# Recognition of a response regulator by a helical minibinder

The surface that the minibinder covered on its target, a response regulator, consisted of a helix bearing exposed hydrophobic side chains, a neighbouring proline-containing loop, and acidic residues along the margins. All structures were models, and whether each change raised or lowered binding was a computational prediction that no measurement checked.

Target sequence: MTTGLDGCRVLVVEDESLVAMLLETMLEDMGCTPVGPIGTVDEALEVIAADPGLDAALLDVNVAGRVVFPVASALAERNVPFLFSTGYGEGGLPDDWRGRPTIQKPFTEATVREALQKTLGISLA

Starting binder sequence: MSDLLKELIEVLEEIANSDDPFEKMKKLVEFIDKNPDEFKSPEYRRYYDGLQFFLINFDELASEAENDEELNYRLRRRLKKMVKIFKESA

Folding the sequences together gives this model.
């Protein structure tokens, strides 16, 4: 299986333990190195500040009762690509973040793989 | 740890430690189906949502695995991690 993602260090910001475990496992099966999972906005900001080697991030829009957008801003400042995940039936993103790649819960490994490939500009020919 | 969560963990452990976790997965579905009122309660909502998420991904894993050994290796790994999470959240 060739995904183009081998060695990719992916920050995961997700507060639901089972979802976080599944994401970690999916990423490992794709050849990625998960960073986290991180369950709060404040801890995610600390990790971003301390880890210069992040290649991508997957951000749950609502994390422990807070919106994740400060984390998205920090990643954007560092030119780290990212995608959002949203809960069931959640509305669209605010204007500042509209058009960013987004996946909706529940998602599968294939959905995560394809969204990461698209986010990172990876084309499998 | 509540009695339902303890029973859920025992079911997951039985599946994870079996010779063929894929064959035994129906026990998890049966356990959820036998306890519908408890899984609807606010106390168990996160566990139910997570189990449904796991089951959707179980179906995809089963369709994509190249052989039974790969399927059971990946399934057992996920089950063991899930057991650890449920024990830690009790």
């Amino acid at each position: 299986m060739t995904t183009g993602l081998d060695g990719c260090r992916v920050l995961v910001v997700e507060d639901e333990s089972l979802v976080a475990m599944l994401l970690e496992t999916m990423l490992e099966d794709m050849g990625c190195t998960p960073v986290g999972p991180i369950g709060t906005v404040d801890e995610a900001l600390e990790v971003i500040a301390a880890d210069p080697g992040l290649d991508a991030a997957l951000l749950d829009v609502n994390v422990a009762g807070r919106v994740v957008f400060p984390v998205a801003s920090a990643l954007a400042e560092r030119n780290v690509p990212f995608l959002f995940s949203t809960g069931y039936g959640e509305g669209g993103l605010p204007d500042d973040w509209r058009g960013r790649p987004t996946i909706q819960k529940p998602f599968t490994e294939a959905t995560v793989r394809e969204a990461l490939q698209k986010t990172l500009g990876i084309s499998l020919a | 740890m509540s009695d339902l969560l303890k029973e859920l963990i025992e079911v997951l452990e039985e599946i994870a430690n079996s010779d063929d976790p894929f064959e035994k997965m129906k026990k998890l579905v049966e356990f959820i189906d036998k306890n519908p009122d408890e899984f609807k309660s606010p106390e168990y909502r996160r566990y139910y949502d997570g189990l449904q998420f796991f089951l959707i991904n179980f179906d995809e894993l089963a369709s994509e695995a190249e052989n039974d050994e790969e399927l059971n290796y990946r399934l057992r790994r996920r089950l063991k991690k899930m057991v650890k999470i449920f024990k830690e959240s009790a």

The binder, 90 residues long, faced the target with its helices 4 and 5. Each candidate was made from and compared with the parent sequence, the best design up to that point. All mutations were in the binder.

## 1. Candidate E60R, R74Y, K81E

E60R in helix 4, with R74Y and K81E in helix 5, gave far lower predicted affinity. Binder Glu60 had hydrogen-bonded to target Thr108, Glu109 and Ala110, while Arg74 and Lys81 had formed salt bridges with target Asp29, Glu109 and Glu28. The candidate could not be placed reliably, so lost charge complementarity was only a plausible cause.

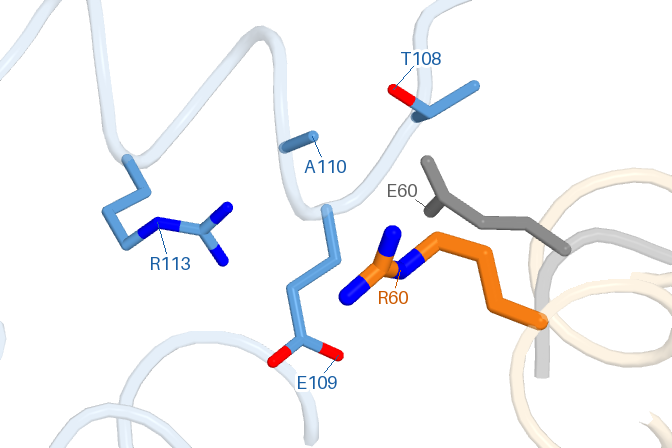
E60R near target Thr108, Glu109 and Ala110, with the old side chain gray, the new one orange and target residues blue. Only one of the repeated predictions is pictured each time, with dashes for its possible hydrogen bonds; some don't hold up in repeat predictions, and the text doesn't count them.

## 2. Candidate D33R, N57M

The pair D33R (helix 2) and N57M (helix 4) was inferior by the score. Binder Asn57 had hydrogen-bonded to the backbone of target Phe107 and Glu109, whereas methionine lay against target Leu22 and Met26. Position 33 made no lasting contact, although an indirect effect remained possible.

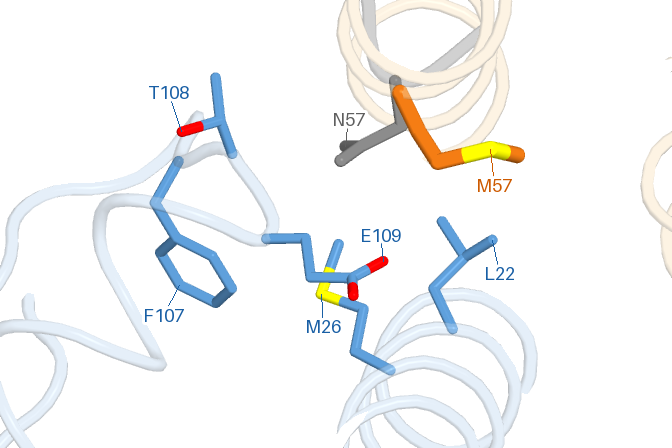
N57M near target Leu22, Met26, Phe107 and Glu109.

## 3. Candidate E60S, R78Y

With E60S (helix 4) and R78Y (helix 5), predicted affinity was essentially unchanged, and the parent stayed. Serine touched target Thr108 without the glutamate's hydrogen bonds. Tyrosine gave up salt bridges to target Asp29 and Glu109 but covered Leu22 as well as Thr25, so added packing may have offset the polar losses.

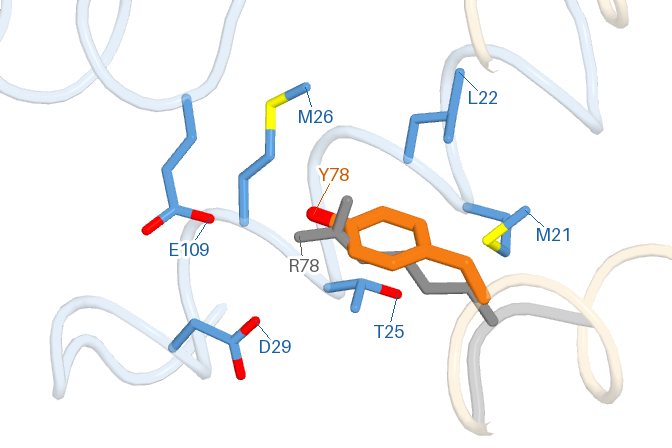
R78Y near target Leu22, Thr25, Asp29 and Glu109.

## 4. Candidate E60K, R78Y

Combining E60K with R78Y lowered predicted affinity. Tyrosine packed as before, and lysine, like serine, merely touched target Thr108. This candidate differed from the previous one only at binder position 60, suggesting that a long, positive side chain suited that site poorly.

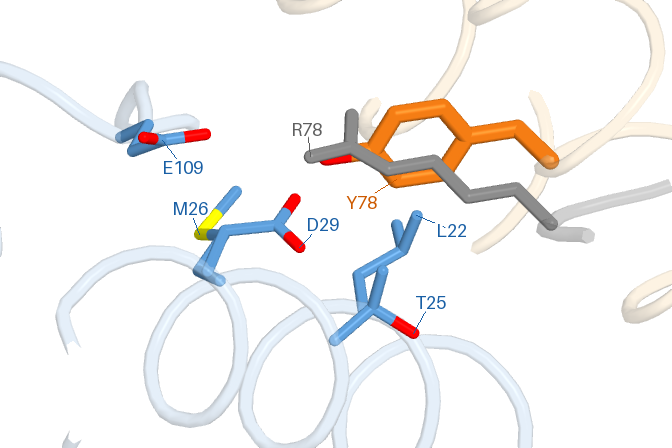
R78Y near target Leu22, Thr25 and Met26.

## 5. Candidate R78F, I85M

R78F and I85M, both in helix 5, were together inferior by the score. Phenylalanine traded the arginine's salt bridges for contact with target Leu22, and methionine retained the isoleucine's partners, target Ser17, Leu18 and Met21. Binder Glu60 also lost its hydrogen bonds, which may have contributed.

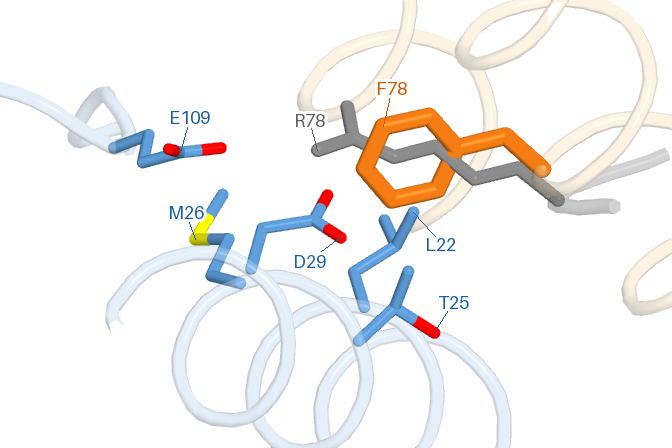
R78F near target Leu22, Thr25, Asp29 and Glu109.

## 6. Candidate F53Q, R78I

Predicted affinity rose with F53Q (helix 4) and R78I (helix 5), and both entered the parent sequence. Glutamine relinquished target Val19 and Lys105, kept Leu22, Pro106 and Phe107, and added a hydrogen bond to the Phe107 backbone, which phenylalanine's ring could not supply. Isoleucine rested on target Met21 and Thr25, and binder Phe54 reached target Leu22. These gains apparently outweighed the loss of the arginine's salt bridges and some hydrogen bonding by binder Asn57 and Glu60.

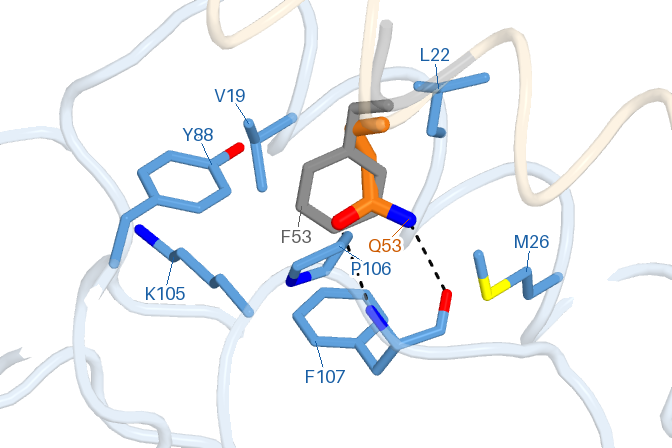
F53Q near target Val19, Leu22, Pro106 and Phe107.

## 7. Candidate D49R, K81R

D49R (helix 4) with K81R (helix 5) was superior by the score and became the parent. Binder Arg49 formed a salt bridge with target Glu16, where aspartate had had no stable partner. Lys81 had by now touched only target Met21; arginine added a hydrogen bond to Thr25 and a salt bridge to Glu28. Its reach and broad guanidinium group probably suited this acidic margin.

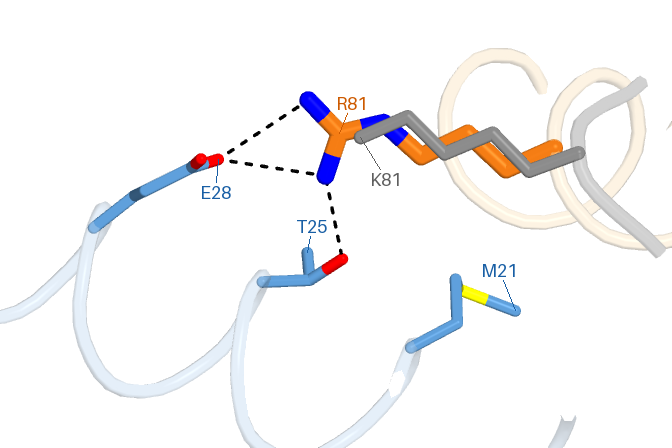
K81R near target Met21, Thr25 and Glu28.

## 8. Candidate R74N, I85L

The helix 5 mutations R74N and I85L gave lower predicted affinity. Short, neutral asparagine abandoned the salt bridges to target Asp29 and Glu109, and leucine kept target Ser17 and Leu18 but missed Met21. Binder Arg77 also separated from target Glu28. Any of these losses could have mattered.

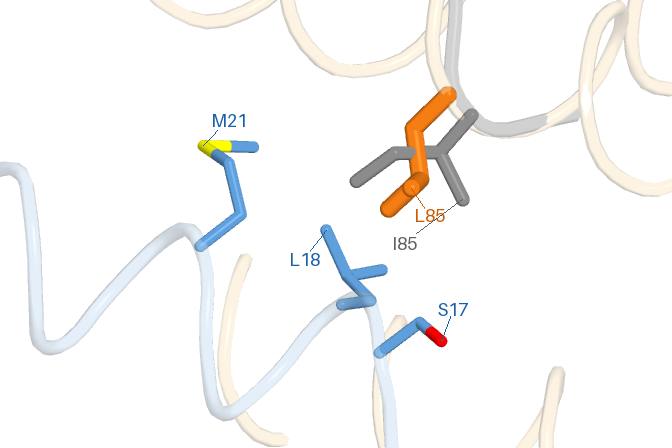
I85L near target Ser17, Leu18 and Met21.

## 9. Candidate F54L, R77K

F54L (helix 4) with R77K (helix 5) proved far inferior by the score. Leucine only grazed target Leu22, on which the larger ring had rested. Lysine paired with target Asp29 alone, whereas arginine had also engaged Glu28. Both mutations preserved chemical class, so size and geometry seemed to matter.

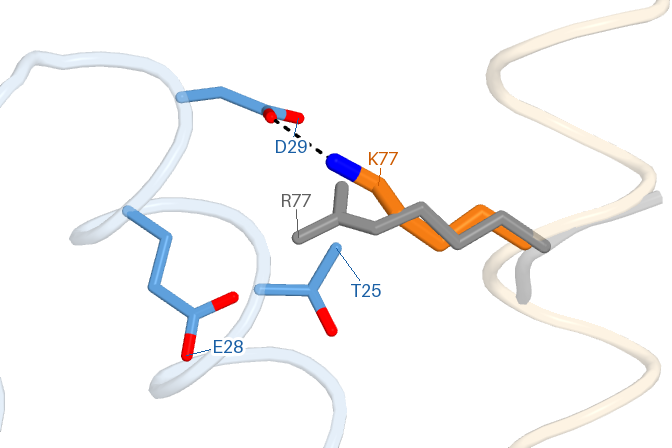
R77K near target Glu28 and Asp29.

## 10. Candidate I85Q, F86R

After I85Q and F86R in helix 5, predicted affinity was far lower. Both original residues had covered target Leu18, with Ile85 also touching Ser17 and Met21. No dependable binding geometry emerged, but polar groups were presumably costly to bury against this largely hydrophobic patch.

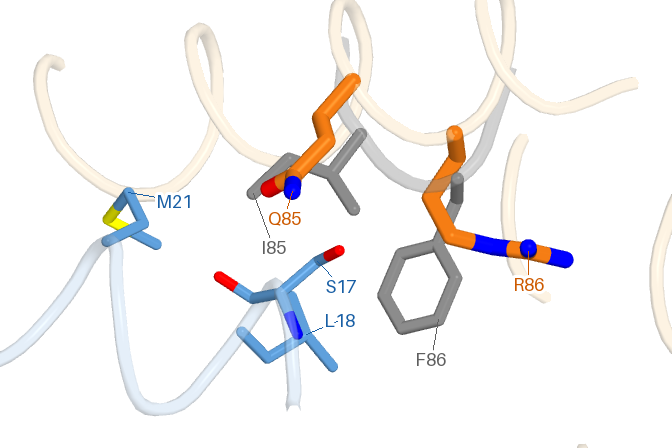
I85Q and F86R, laid onto the earlier design's pose, near target Ser17, Leu18 and Met21.

## 11. Candidate I56V, E60N, F86L

I56V and E60N (helix 4) with F86L (helix 5) were about level with the parent by the score and were not kept. Valine still met target Pro106, and leucine still met target Leu18. Asparagine touched only target Thr108, and binder Asn57 lost its backbone bond, suggesting some tolerance in this polar network.

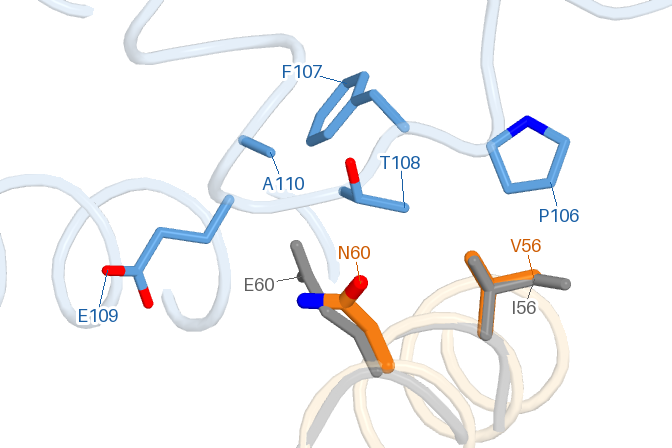
E60N and I56V near target Pro106, Thr108, Glu109 and Ala110.

## 12. Candidate N57M, K84P

N57M (helix 4) with K84P (helix 5) left predicted affinity much the same, so neither was adopted. Methionine exchanged the hydrogen bond to target Phe107 for packing across Leu22, Thr25 and Met26, perhaps an even trade. Position 84 had no persistent contact, though proline generally strains a helix.

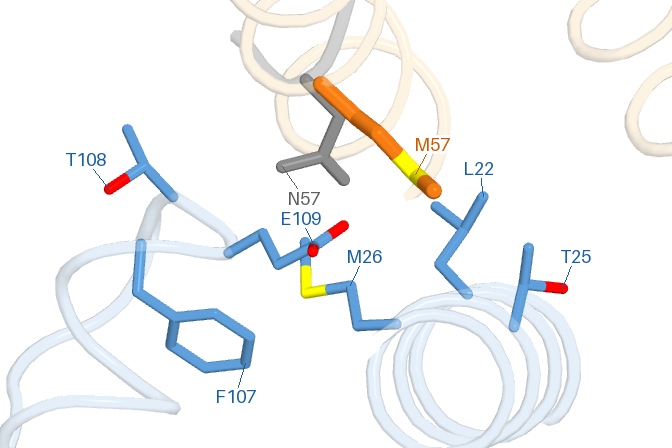
N57M near target Leu22, Thr25, Met26 and Phe107.

## 13. Candidate N17E, Y47V

N17E (helix 1) and Y47V (helix 4) yielded higher predicted affinity and were carried forward. Binder position 17 stayed off the interface, and valine, like tyrosine, only brushed target Leu18. Binder Arg46, however, gained a salt bridge with target Asp15, so the benefit may have been indirect.

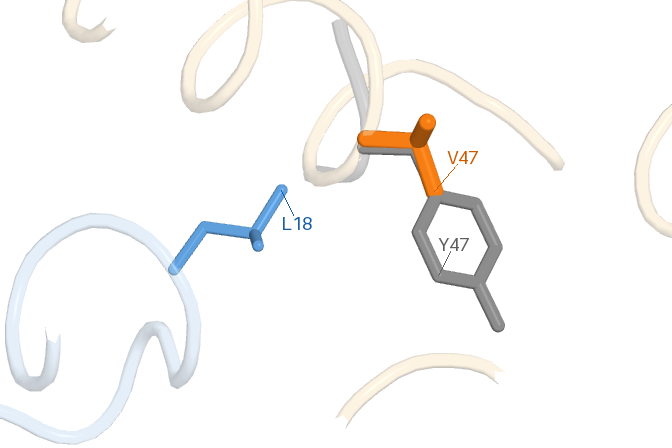
Y47V near target Leu18.

## 14. Candidate D3I, N57M

D3I (helix 1) with N57M (helix 4) was inferior by the score. Position 3 had no regular target partner, and methionine again swapped the bond to target Phe107 for Leu22 and Met26. Binder Arg46 lost its salt bridge to target Asp15, a possible reason for the decline.

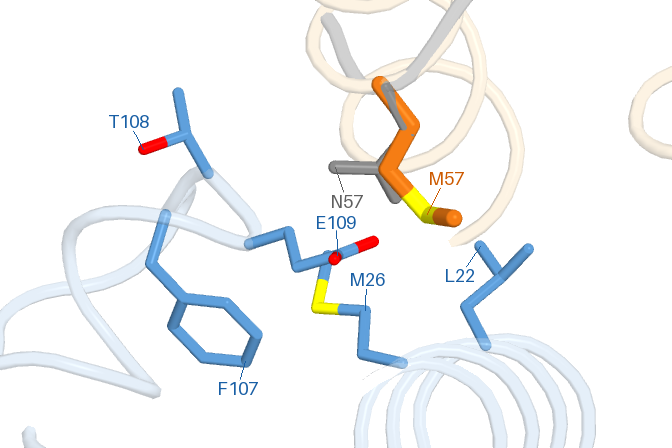
N57M near target Leu22, Met26 and Phe107.

## 15. Candidate Y44N, E64T, F86V

The combination of Y44N (a loop), E64T (helix 4) and F86V (helix 5) was superior by the score and supplied the next parent. Valine contacted target Leu18 as phenylalanine had, and the other positions made no sustained contact before or after. The contacts did not explain the gain.

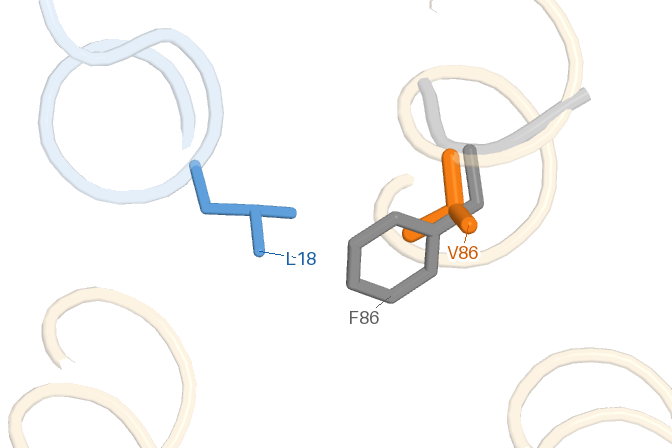
F86V near target Leu18.

## 16. Candidate N57V, I78V

Predicted affinity hardly moved with N57V (helix 4) and I78V (helix 5), and the parent was retained. Binder Val57 could not hydrogen-bond to target Phe107 and only skimmed Leu22 and Met26. Binder Val78 replaced firm packing on target Thr25 with light contact across Met21, Leu22 and Thr25, apparently at little net cost.

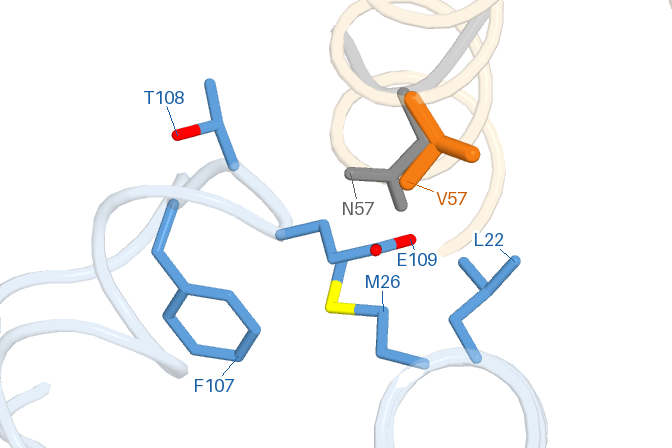
N57V near target Leu22, Met26 and Phe107.

## 17. Candidate F54W, M82V

F54W (helix 4) with M82V (helix 5) gave much lower predicted affinity. Tryptophan still lay on target Leu22, and valine on target Leu18 and Met21, but binder Val86 lost Leu18. That seemed too little to explain the drop; the bulkier ring or the shorter, branched valine may have disturbed the fit.

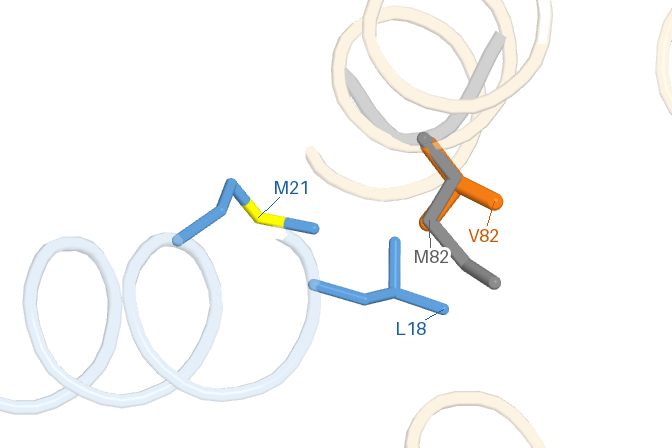
M82V near target Leu18 and Met21.

## 18. Candidate R46L, R77L

R46L (helix 4) with R77L (helix 5) was far inferior by the score. Leu46 still touched target Glu16 but lost the salt bridge and backbone hydrogen bond to Asp15. Leu77 left target Glu28 and Asp29 altogether, and binder Val86 slipped off target Leu18. Removing positive charge from both acidic margins was the likely cause.

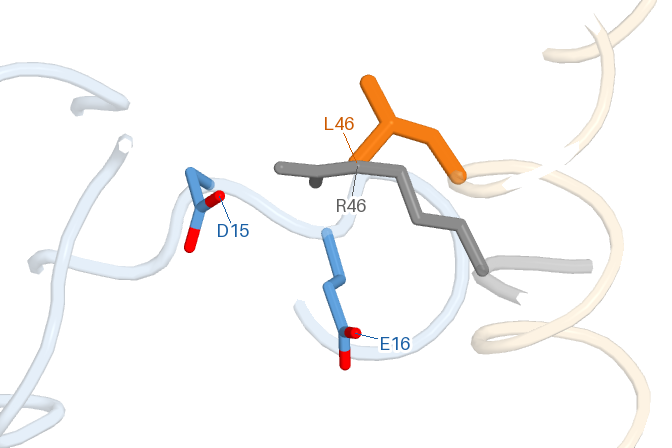
R46L near target Asp15 and Glu16.

## 19. Candidate Q53N, N57I

The helix 4 mutations Q53N and N57I were comparable to the parent by the score and were set aside. The shorter amide at position 53 preserved glutamine's contacts, including the hydrogen bond to target Phe107. Isoleucine traded its position's bond to Phe107 for packing on target Leu22 and Met26, while binder Glu60 approached the like-charged target Glu109.

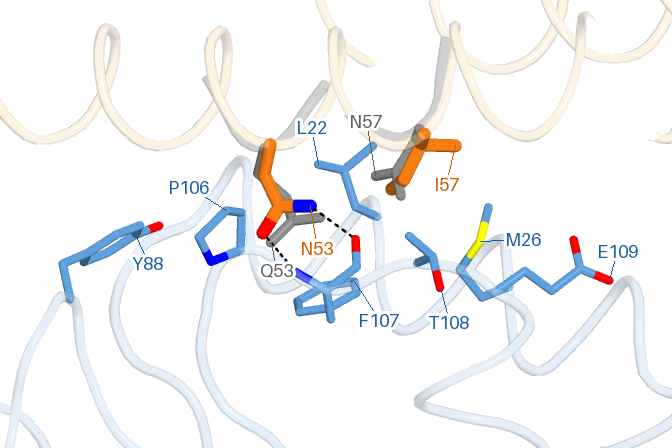
Q53N and N57I near target Leu22, Met26, Pro106 and Phe107.

## The resulting design and the target's preferences

Candidate 15 was the best overall, with a confidently modelled interface and far higher predicted affinity than the start. It carried N17E, Y44N, Y47V, D49R, F53Q, E64T, R78I, K81R and F86V.

Final binder sequence: MSDLLKELIEVLEEIAESDDPFEKMKKLVEFIDKNPDEFKSPENRRVYRGLQQFLINFDELASTAENDEELNYRLRRILKRMVKIVKESA

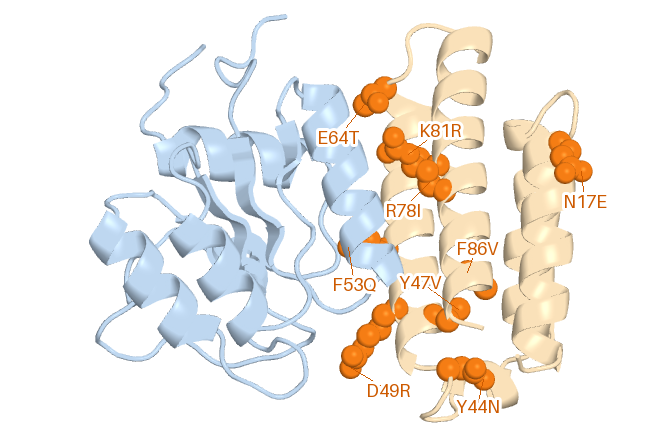
The final complex, with the target pale blue, the binder pale orange and side chains that differ from the start as orange spheres.

The predictions favored a hydrophobic centre flanked by positive charge, although mutations came in groups and most individual roles were inferred. Binder Phe54, Ile78, Met82, Ile85 and Val86 covered target Leu18, Met21, Leu22 and Thr25. Binder Arg46 and Arg49 met target Asp15 and Glu16, while Arg74, Arg77 and Arg81 engaged target Glu28, Asp29 and Glu109. Along the target loop, the models favored an amide at binder position 53 to bond with the Phe107 backbone, and an aliphatic residue at 56 against Pro106. Position 57 tolerated hydrophobic replacements without benefit, and position 60 accepted glutamate or a small polar residue.

The changes to avoid, by these predictions, were positive charge at binder position 60, polar residues at 85 and 86 together, resizing of Phe54 or Met82, and removal of the arginines facing the acidic margins.